# A nanobody against a putative nickel-responsive regulator from Lentisphaerota

Target sequence: MSNLVRVSLSLEHKLLDDLSSLVAGHGYENRSEYIRDLIRSQMTKQRWQSGGEVVGTLTLIYNHHQRGLTERLVEIQHDCQEQILASTHVHLSHQICAEMIMLRGQGAGIQKLANALQQLKGVYHAELAICSPGDEFLGA

Starting nanobody: QVQLVESGGGLVQAEGSLRLSCLVSGDFLDNFFAGWYRQAPGKQREFVARILVDFYIRYADSVRGRFTISKDNSKKTLYLQMGSLQPEDTAVYYCRLLSRDDYWGQGTQVTVSS

Modelled complex:
Amino acid sequence: MSNLVRVSLSLEHKLLDDLSSLVAGHGYENRSEYIRDLIRSQMTKQRWQSGGEVVGTLTLIYNHHQRGLTERLVEIQHDCQEQILASTHVHLSHQICAEMIMLRGQGAGIQKLANALQQLKGVYHAELAICSPGDEFLGA
Amino acid sequence: QVQLVESGGGLVQAEGSLRLSCLVSGDFLDNFFAGWYRQAPGKQREFVARILVDFYIRYADSVRGRFTISKDNSKKTLYLQMGSLQPEDTAVYYCRLLSRDDYWGQGTQVTVSS
Repeated sequence: MSNLVRVSLSLEHKLLDDLSSLVAGHGYENRSEYIRDLIRSQMTKQRWQSGGEVVGTLTLIYNHHQRGLTERLVEIQHDCQEQILASTHVHLSHQICAEMIMLRGQGAGIQKLANALQQLKGVYHAELAICSPGDEFLGA
Repeated sequence: QVQLVESGGGLVQAEGSLRLSCLVSGDFLDNFFAGWYRQAPGKQREFVARILVDFYIRYADSVRGRFTISKDNSKKTLYLQMGSLQPEDTAVYYCRLLSRDDYWGQGTQVTVSS
């Protein structure tokens, strides 16, 4: 109690309902307790991913008609082109594209990149799957 | 909600140095693409330097080795240290911040005399 800070959040009605369902479904007493545990879980995941070099696959789902988004995606990929191993672009519909980008680099950088892409206007989803680069599978 | 204010421009002689600053104010939560661009009279705006997610830095070939981009998150400030300035570097310099939205500053004039 003495170390807690009060904050206010604005959420869409549907998202608030979803939060309430998650709180009840996971047996938490209140939303604040659940949100604190979500934040701690994400911080723990980030620490595990912040070590050395990893390989990851980043899948983007986005509105290809969003003004300026395609140009921004090209700029971002150019800035990290040394980390890009492969990329694939597909049209899922007239308005929706998927792009899959395989990356190798420091886990912290790749995670921050995925988080940044997810927040761009017009990006519906950015999913990052991270694994080791395979060095430990080769034996020493 | 996010406002960018450039400063540090001015008149300088060739081979001189300037440091540009870009103060970010407002709801500054996520700052994934931060950079400097410039526009000389009668030319299109061109890329100068970018820093992506504090990990990846790019420079235009014309400024590589002479300019250094940096960022101080505690001061919410983006910097461009410009050295070995030449008359060709004369332009209005803009800072840019890409997060959820794409923000541009109003620009600061840099003039390099021979």

The site on the regulator is mostly helical. Target residues I76, C80, L113 and A116 form a nonpolar patch, bordered by acidic E75 and D79, basic R72, K112 and K121, and polar Q83 and Q119. All three nanobody CDR loops engage the site. Numbering is sequential along each chain and follows no antibody scheme.

Every structure and change in binding described here comes from computation, not experiment. Each variant is made from, and compared with, the incumbent, the best design so far.

## Y56->L/D102->T

This pair is predicted to be strongly deleterious. In the starting binder, Y56 in CDR2 rests against target C80 and Q83, while D102 in CDR3 forms a salt bridge with target R72. The variant cannot be placed reliably; losing the ring, the charge or both may be responsible.

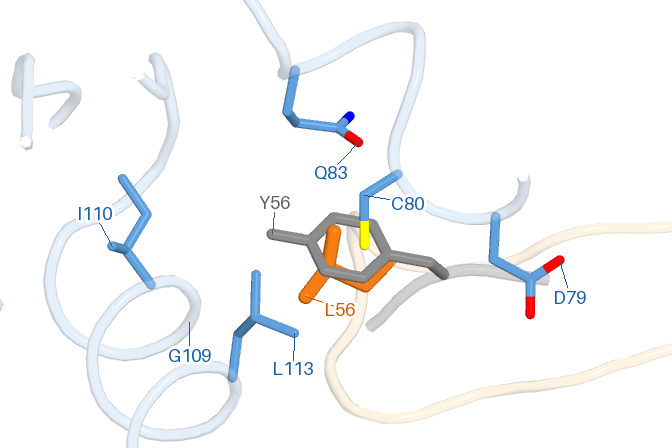
Y56->L near target C80, Q83 and L113, with the old side chain gray, the new one orange and target residues blue. Throughout, dashed lines are the polar contacts of just the one model drawn; only those that persist from model to model count as bonds in the text.

## F32->S/Y56->F

Predicted affinity rises, and the variant becomes the incumbent. In CDR1, S32 trades the former ring's contact with target A116 for a hydrogen bond to Q119. Binder F56 keeps tyrosine's partners and adds target G109 and L113, nonpolar neighbors that plausibly suit a ring without a hydroxyl. Binder D30 also gains a salt bridge to target K112, and binder N31 engages target N115 and Q119. Neither mutation can be credited alone.

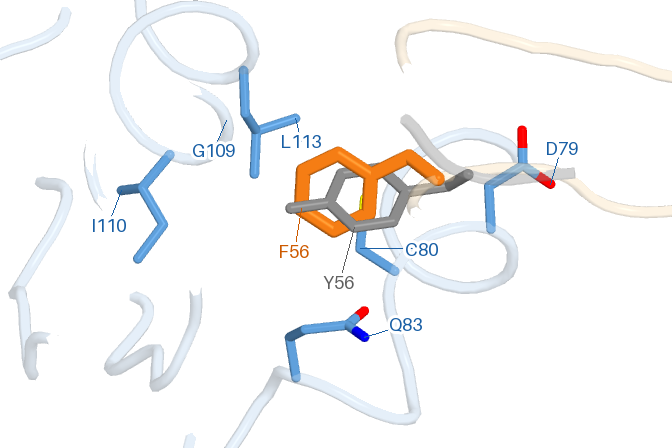
Y56->F beside target C80, Q83, G109 and L113.

## R58->W/R100->Y

The predicted effect is strongly negative. In the incumbent, R58 lies against target H78 and D79, and R100 contacts target K121, sharing a backbone hydrogen bond with it. The aromatic replacements may fit these polar surroundings poorly, but no dependable complex emerges to show how.

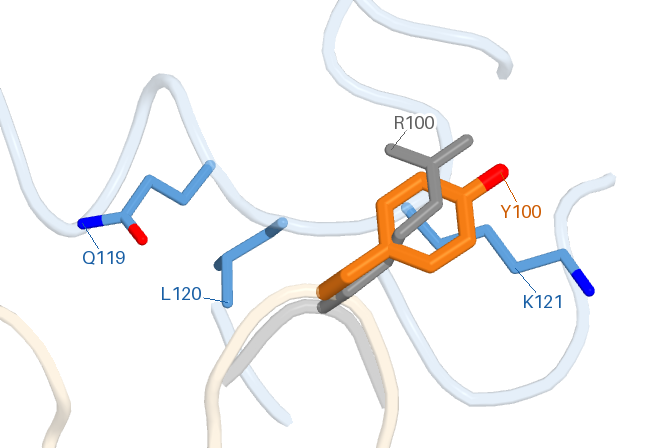
R100->Y near target Q119, L120 and K121.

## F33->L

This mutation is predicted to be roughly neutral and is not kept. F33 in CDR1 touches target I76, D79, L113 and A116, whereas leucine reaches only E75. A new salt bridge between binder D101 and target R72 may offset the lost packing.

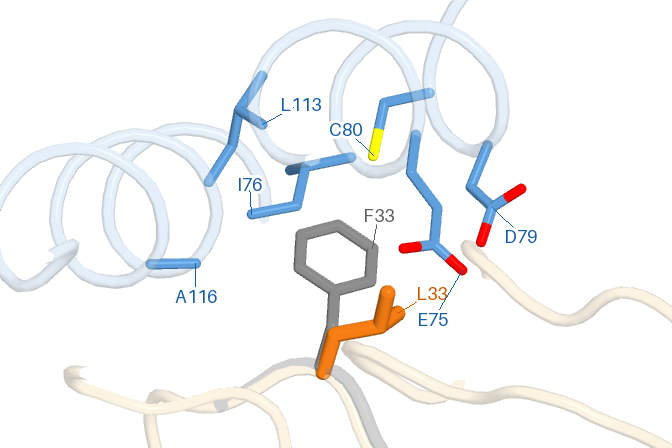
F33->L among target E75, I76, D79, L113 and A116.

## V53->L/R58->N

Predicted affinity falls sharply. Locally the CDR2 changes look harmless: L53 extends valine's contact with target K112 to L113 and A116, while N58 gives up target H78 but hydrogen-bonds to D79. However, binder N31 and S32 lose their hydrogen bonds to target Q119, suggesting that the altered loop is accommodated at CDR1's expense.

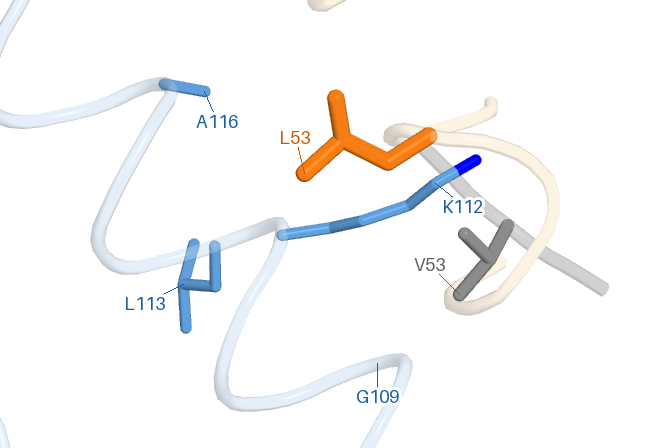
V53->L beside target K112, L113 and A116.

## R50->S

The mutation is predicted to be deleterious. R50 in CDR2 forms salt bridges with target E75 and D79; serine offers only a hydrogen bond to D79. CDR1's hydrogen bonds to target Q119 also disappear. Extra packing by binder L52 apparently cannot replace a long cation between acidic side chains.

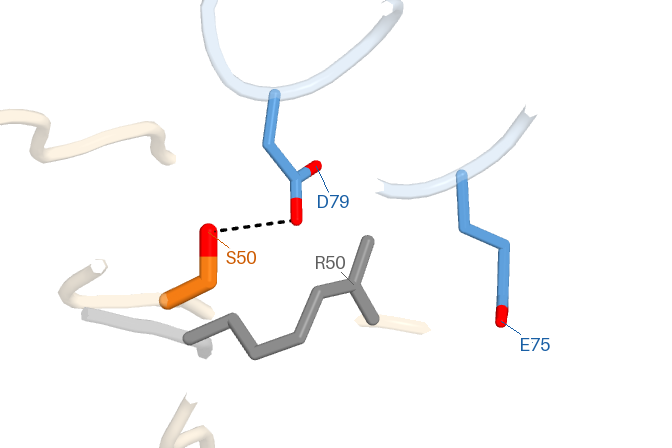
R50->S facing target E75 and D79.

## F56->G/D102->K

The predicted effect is large and negative. Glycine removes the binder ring that meets target C80, Q83, G109 and L113, and lysine reverses the charge paired with target R72. Either could be costly, though the variant's position on the target is too uncertain to say.

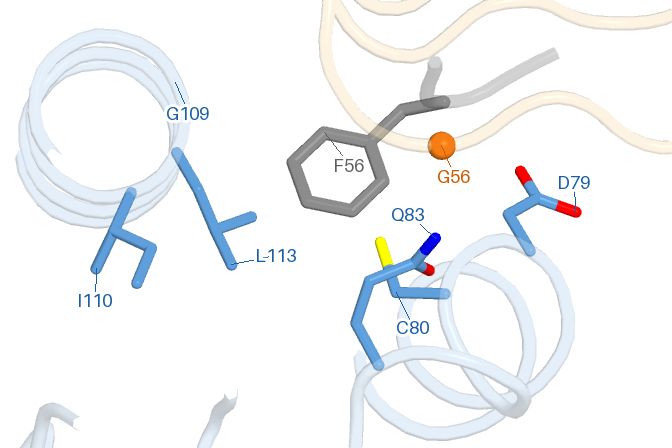
F56->G near target C80, Q83, G109 and L113.

## D30->Y/F33->L

Predicted affinity falls. Binder Y30 finds no stable partner in place of the salt bridge to target K112, and L33 only grazes target E75 and D79. Because F33->L alone is about neutral, the lost aspartate is the likelier cause, although the mutations may interact.

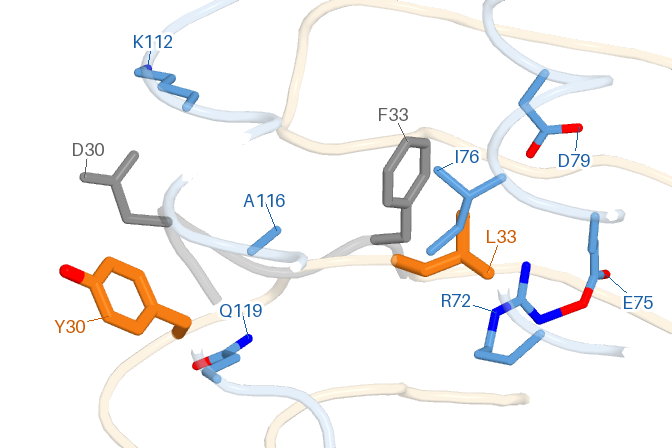
D30->Y/F33->L with target E75, I76, D79 and K112.

## L52->G/R100->N

This variant is predicted to be highly deleterious. The incumbent's L52, in CDR2, sits against target K112, L113 and A116, and its R100 lies along target K121. Glycine would remove nonpolar bulk and asparagine would shorten the reach, but without a reliable model these remain inferences.

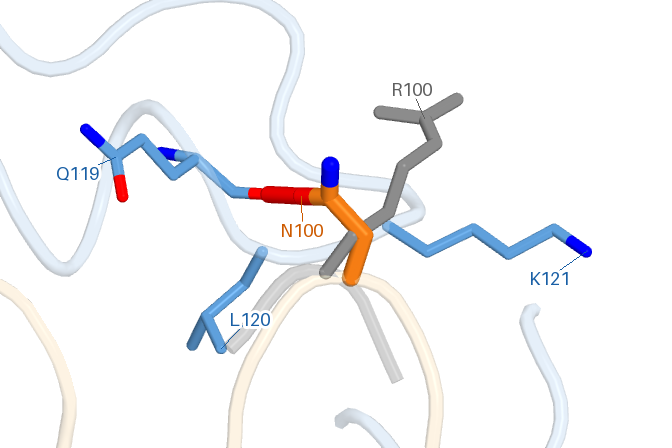
R100->N near target Q119, L120 and K121.

## N31->D/S99->A

The predicted effect is positive, and both mutations are carried forward. Binder D31 preserves asparagine's contact with target N115 and the backbone hydrogen bond to Q119, while adding a salt bridge to K112. In CDR3, A99 loses serine's hydrogen bond to target Q119. Added charge with little change in shape probably outweighs that loss, though neither mutation is tested alone.

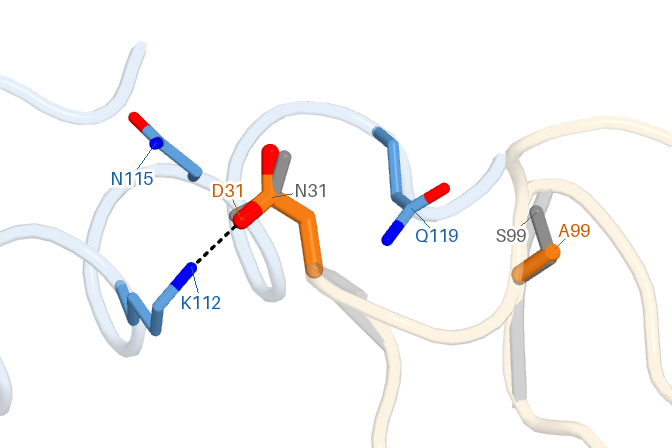
N31->D/S99->A with target K112, N115 and Q119.

## D31->P/V53->F

Predicted affinity drops steeply. Binder D31 and V53 both meet target K112 in the incumbent. Proline removes the charge and constrains the CDR1 backbone, while phenylalanine may crowd the target helix. No trustworthy placement is available to distinguish these explanations.

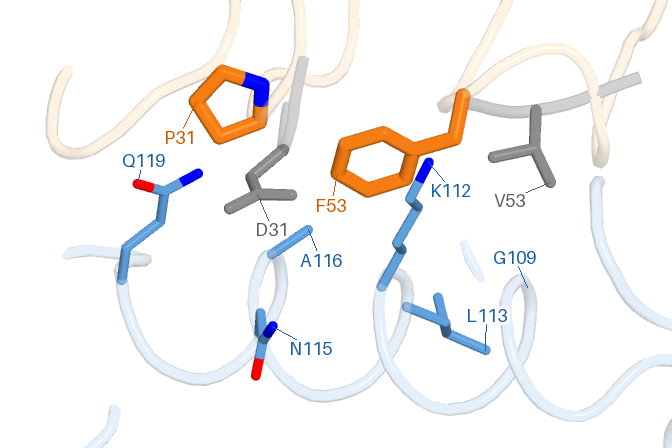
D31->P/V53->F near target K112, N115, A116 and Q119.

## F56->N/R58->Q

Together these are predicted to be strongly deleterious. Binder N56 merely brushes target D79, C80 and Q83 and loses L113, while Q58 retains target D79 but loses its hydrogen bond and packing with H78. A small amide seems a poor substitute for a ring on the nonpolar patch, despite new contacts from binder L98 to target R72 and L120.

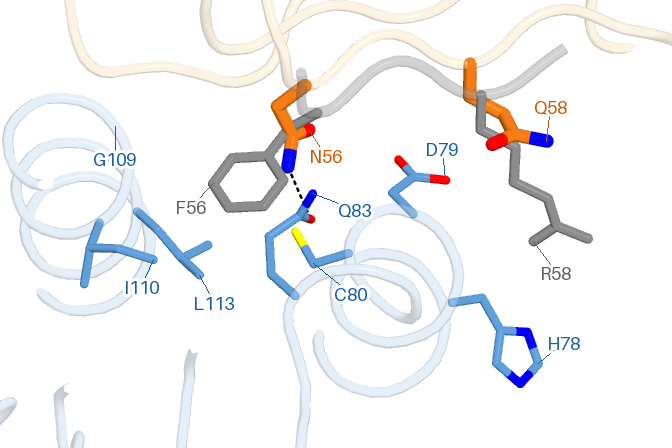
F56->N/R58->Q with target H78, D79, C80, Q83 and L113.

## F55->Q

The mutation is predicted to be beneficial and joins the incumbent. F55 in CDR2 simply leans on target Q106 and G109. Glutamine still touches Q106 and hydrogen-bonds to its backbone, while its own backbone bonds to target Q83. Neighboring binder F56 also gains target I110. This polar edge appears to reward hydrogen bonding over aromatic bulk.

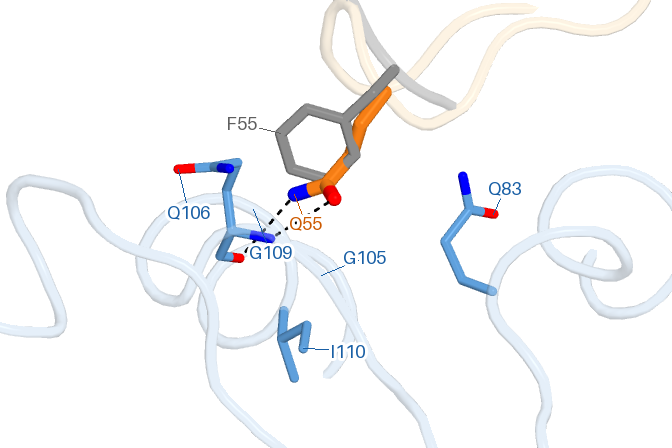
F55->Q beside target Q83, Q106 and G109.

## R50->S/I57->L

The predicted effect is severely negative, and no convincing complex is obtained. Serine again removes the binder's charge opposite target E75 and D79, which probably explains part of the loss. Binder I57 has only marginal contact with target D79, so its contribution is unclear.

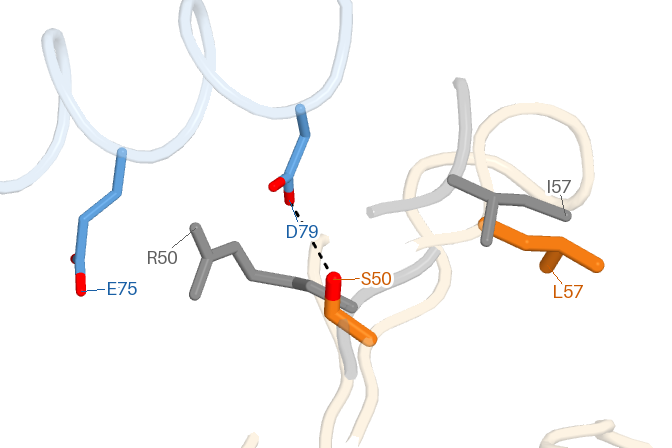
R50->S/I57->L near target E75 and D79.

## D30->P/R96->D

Predicted affinity falls greatly. Binder D30 pairs with target K112, and R96 in CDR3 with target E75; neither replacement keeps a lasting contact. Hydrogen bonds from binder S32 to target Q119 and binder R100 to target K121 also vanish. Broken charge pairing is a likely cause, perhaps compounded by proline's rigidity.

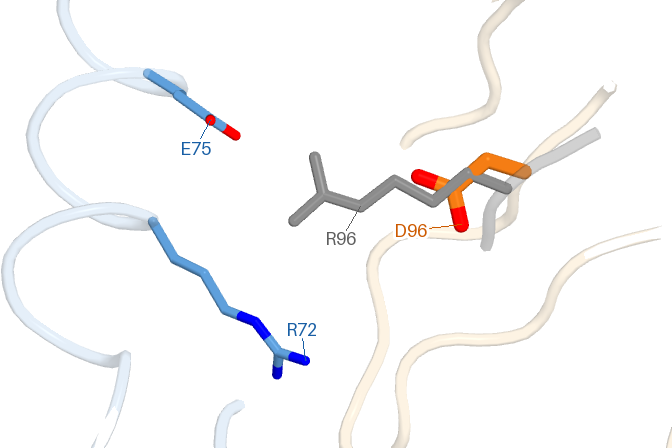
R96->D near target R72 and E75.

## F56->M/D102->F

The combination is predicted to be very deleterious. Binder M56 keeps target C80, Q83 and L113 but loses G109 and I110, and binder Q55 loses its hydrogen bond to target Q106. Binder F102 settles against target R72, which the incumbent's aspartate now scarcely reaches. Flexible methionine may support CDR2 less well than a ring, but F102 could share the blame.

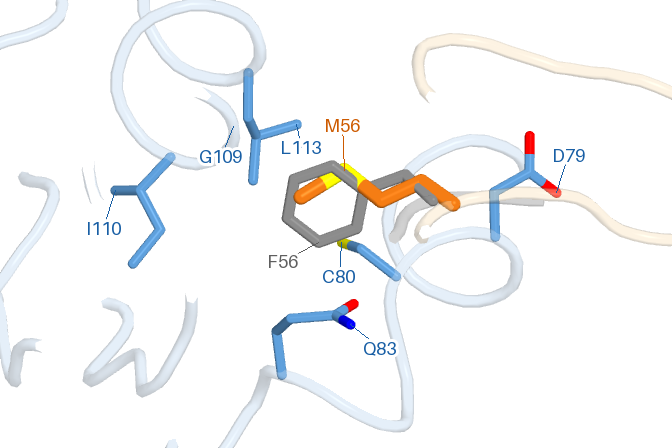
F56->M among target C80, Q83, G109, I110 and L113.

## F56->M/R58->Y

The predicted effect is strongly negative. The binder gives up both its ring on the nonpolar patch and its arginine beside target H78 and D79. The resulting arrangement is too uncertain to apportion the loss.

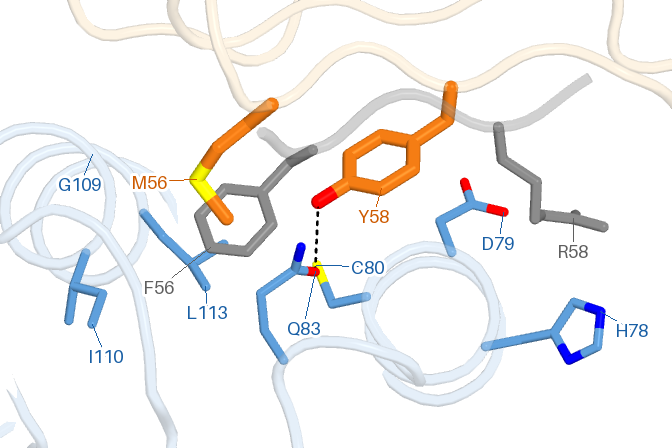
F56->M/R58->Y with target H78, D79, C80, Q83 and L113.

## The resulting design

The best design carries N31->D/F32->S/F55->Q/Y56->F/S99->A. Its predicted binding is far better than that of the starting nanobody, and its interface is modelled with confidence.

Final sequence: QVQLVESGGGLVQAEGSLRLSCLVSGDFLDDSFAGWYRQAPGKQREFVARILVDQFIRYADSVRGRFTISKDNSKKTLYLQMGSLQPEDTAVYYCRLLARDDYWGQGTQVTVSS

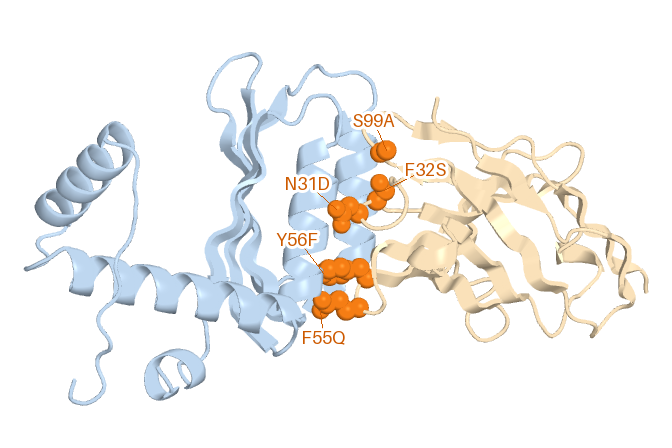
The final complex, with the target pale blue, the binder pale orange and side chains that differ from the start as orange spheres.

## What this target wants

The predictions favor a nonpolar center, with binder F33, L52 and F56 covering target I76, C80, I110, L113 and A116. Position 33 tolerates leucine. Position 56 appears to prefer phenylalanine: every nonaromatic replacement fares much worse, although always alongside another mutation.

Around that center, they favor complementary charges: acidic binder residues 30 and 31 facing target K112, and binder arginines 50 and 96 facing the target's E75 and D79 patch. Polar binder residues S32 and Q55 supply hydrogen bonds at the edges, to target Q119, Q83 and Q106.

The predictions argue most directly against replacing binder R50 with serine. On the weaker evidence of paired mutations, they also discourage replacing binder R58, R100 or D102, enlarging V53, reversing the charge at 96, and placing glycine at 52 or 56 or proline at 30 or 31.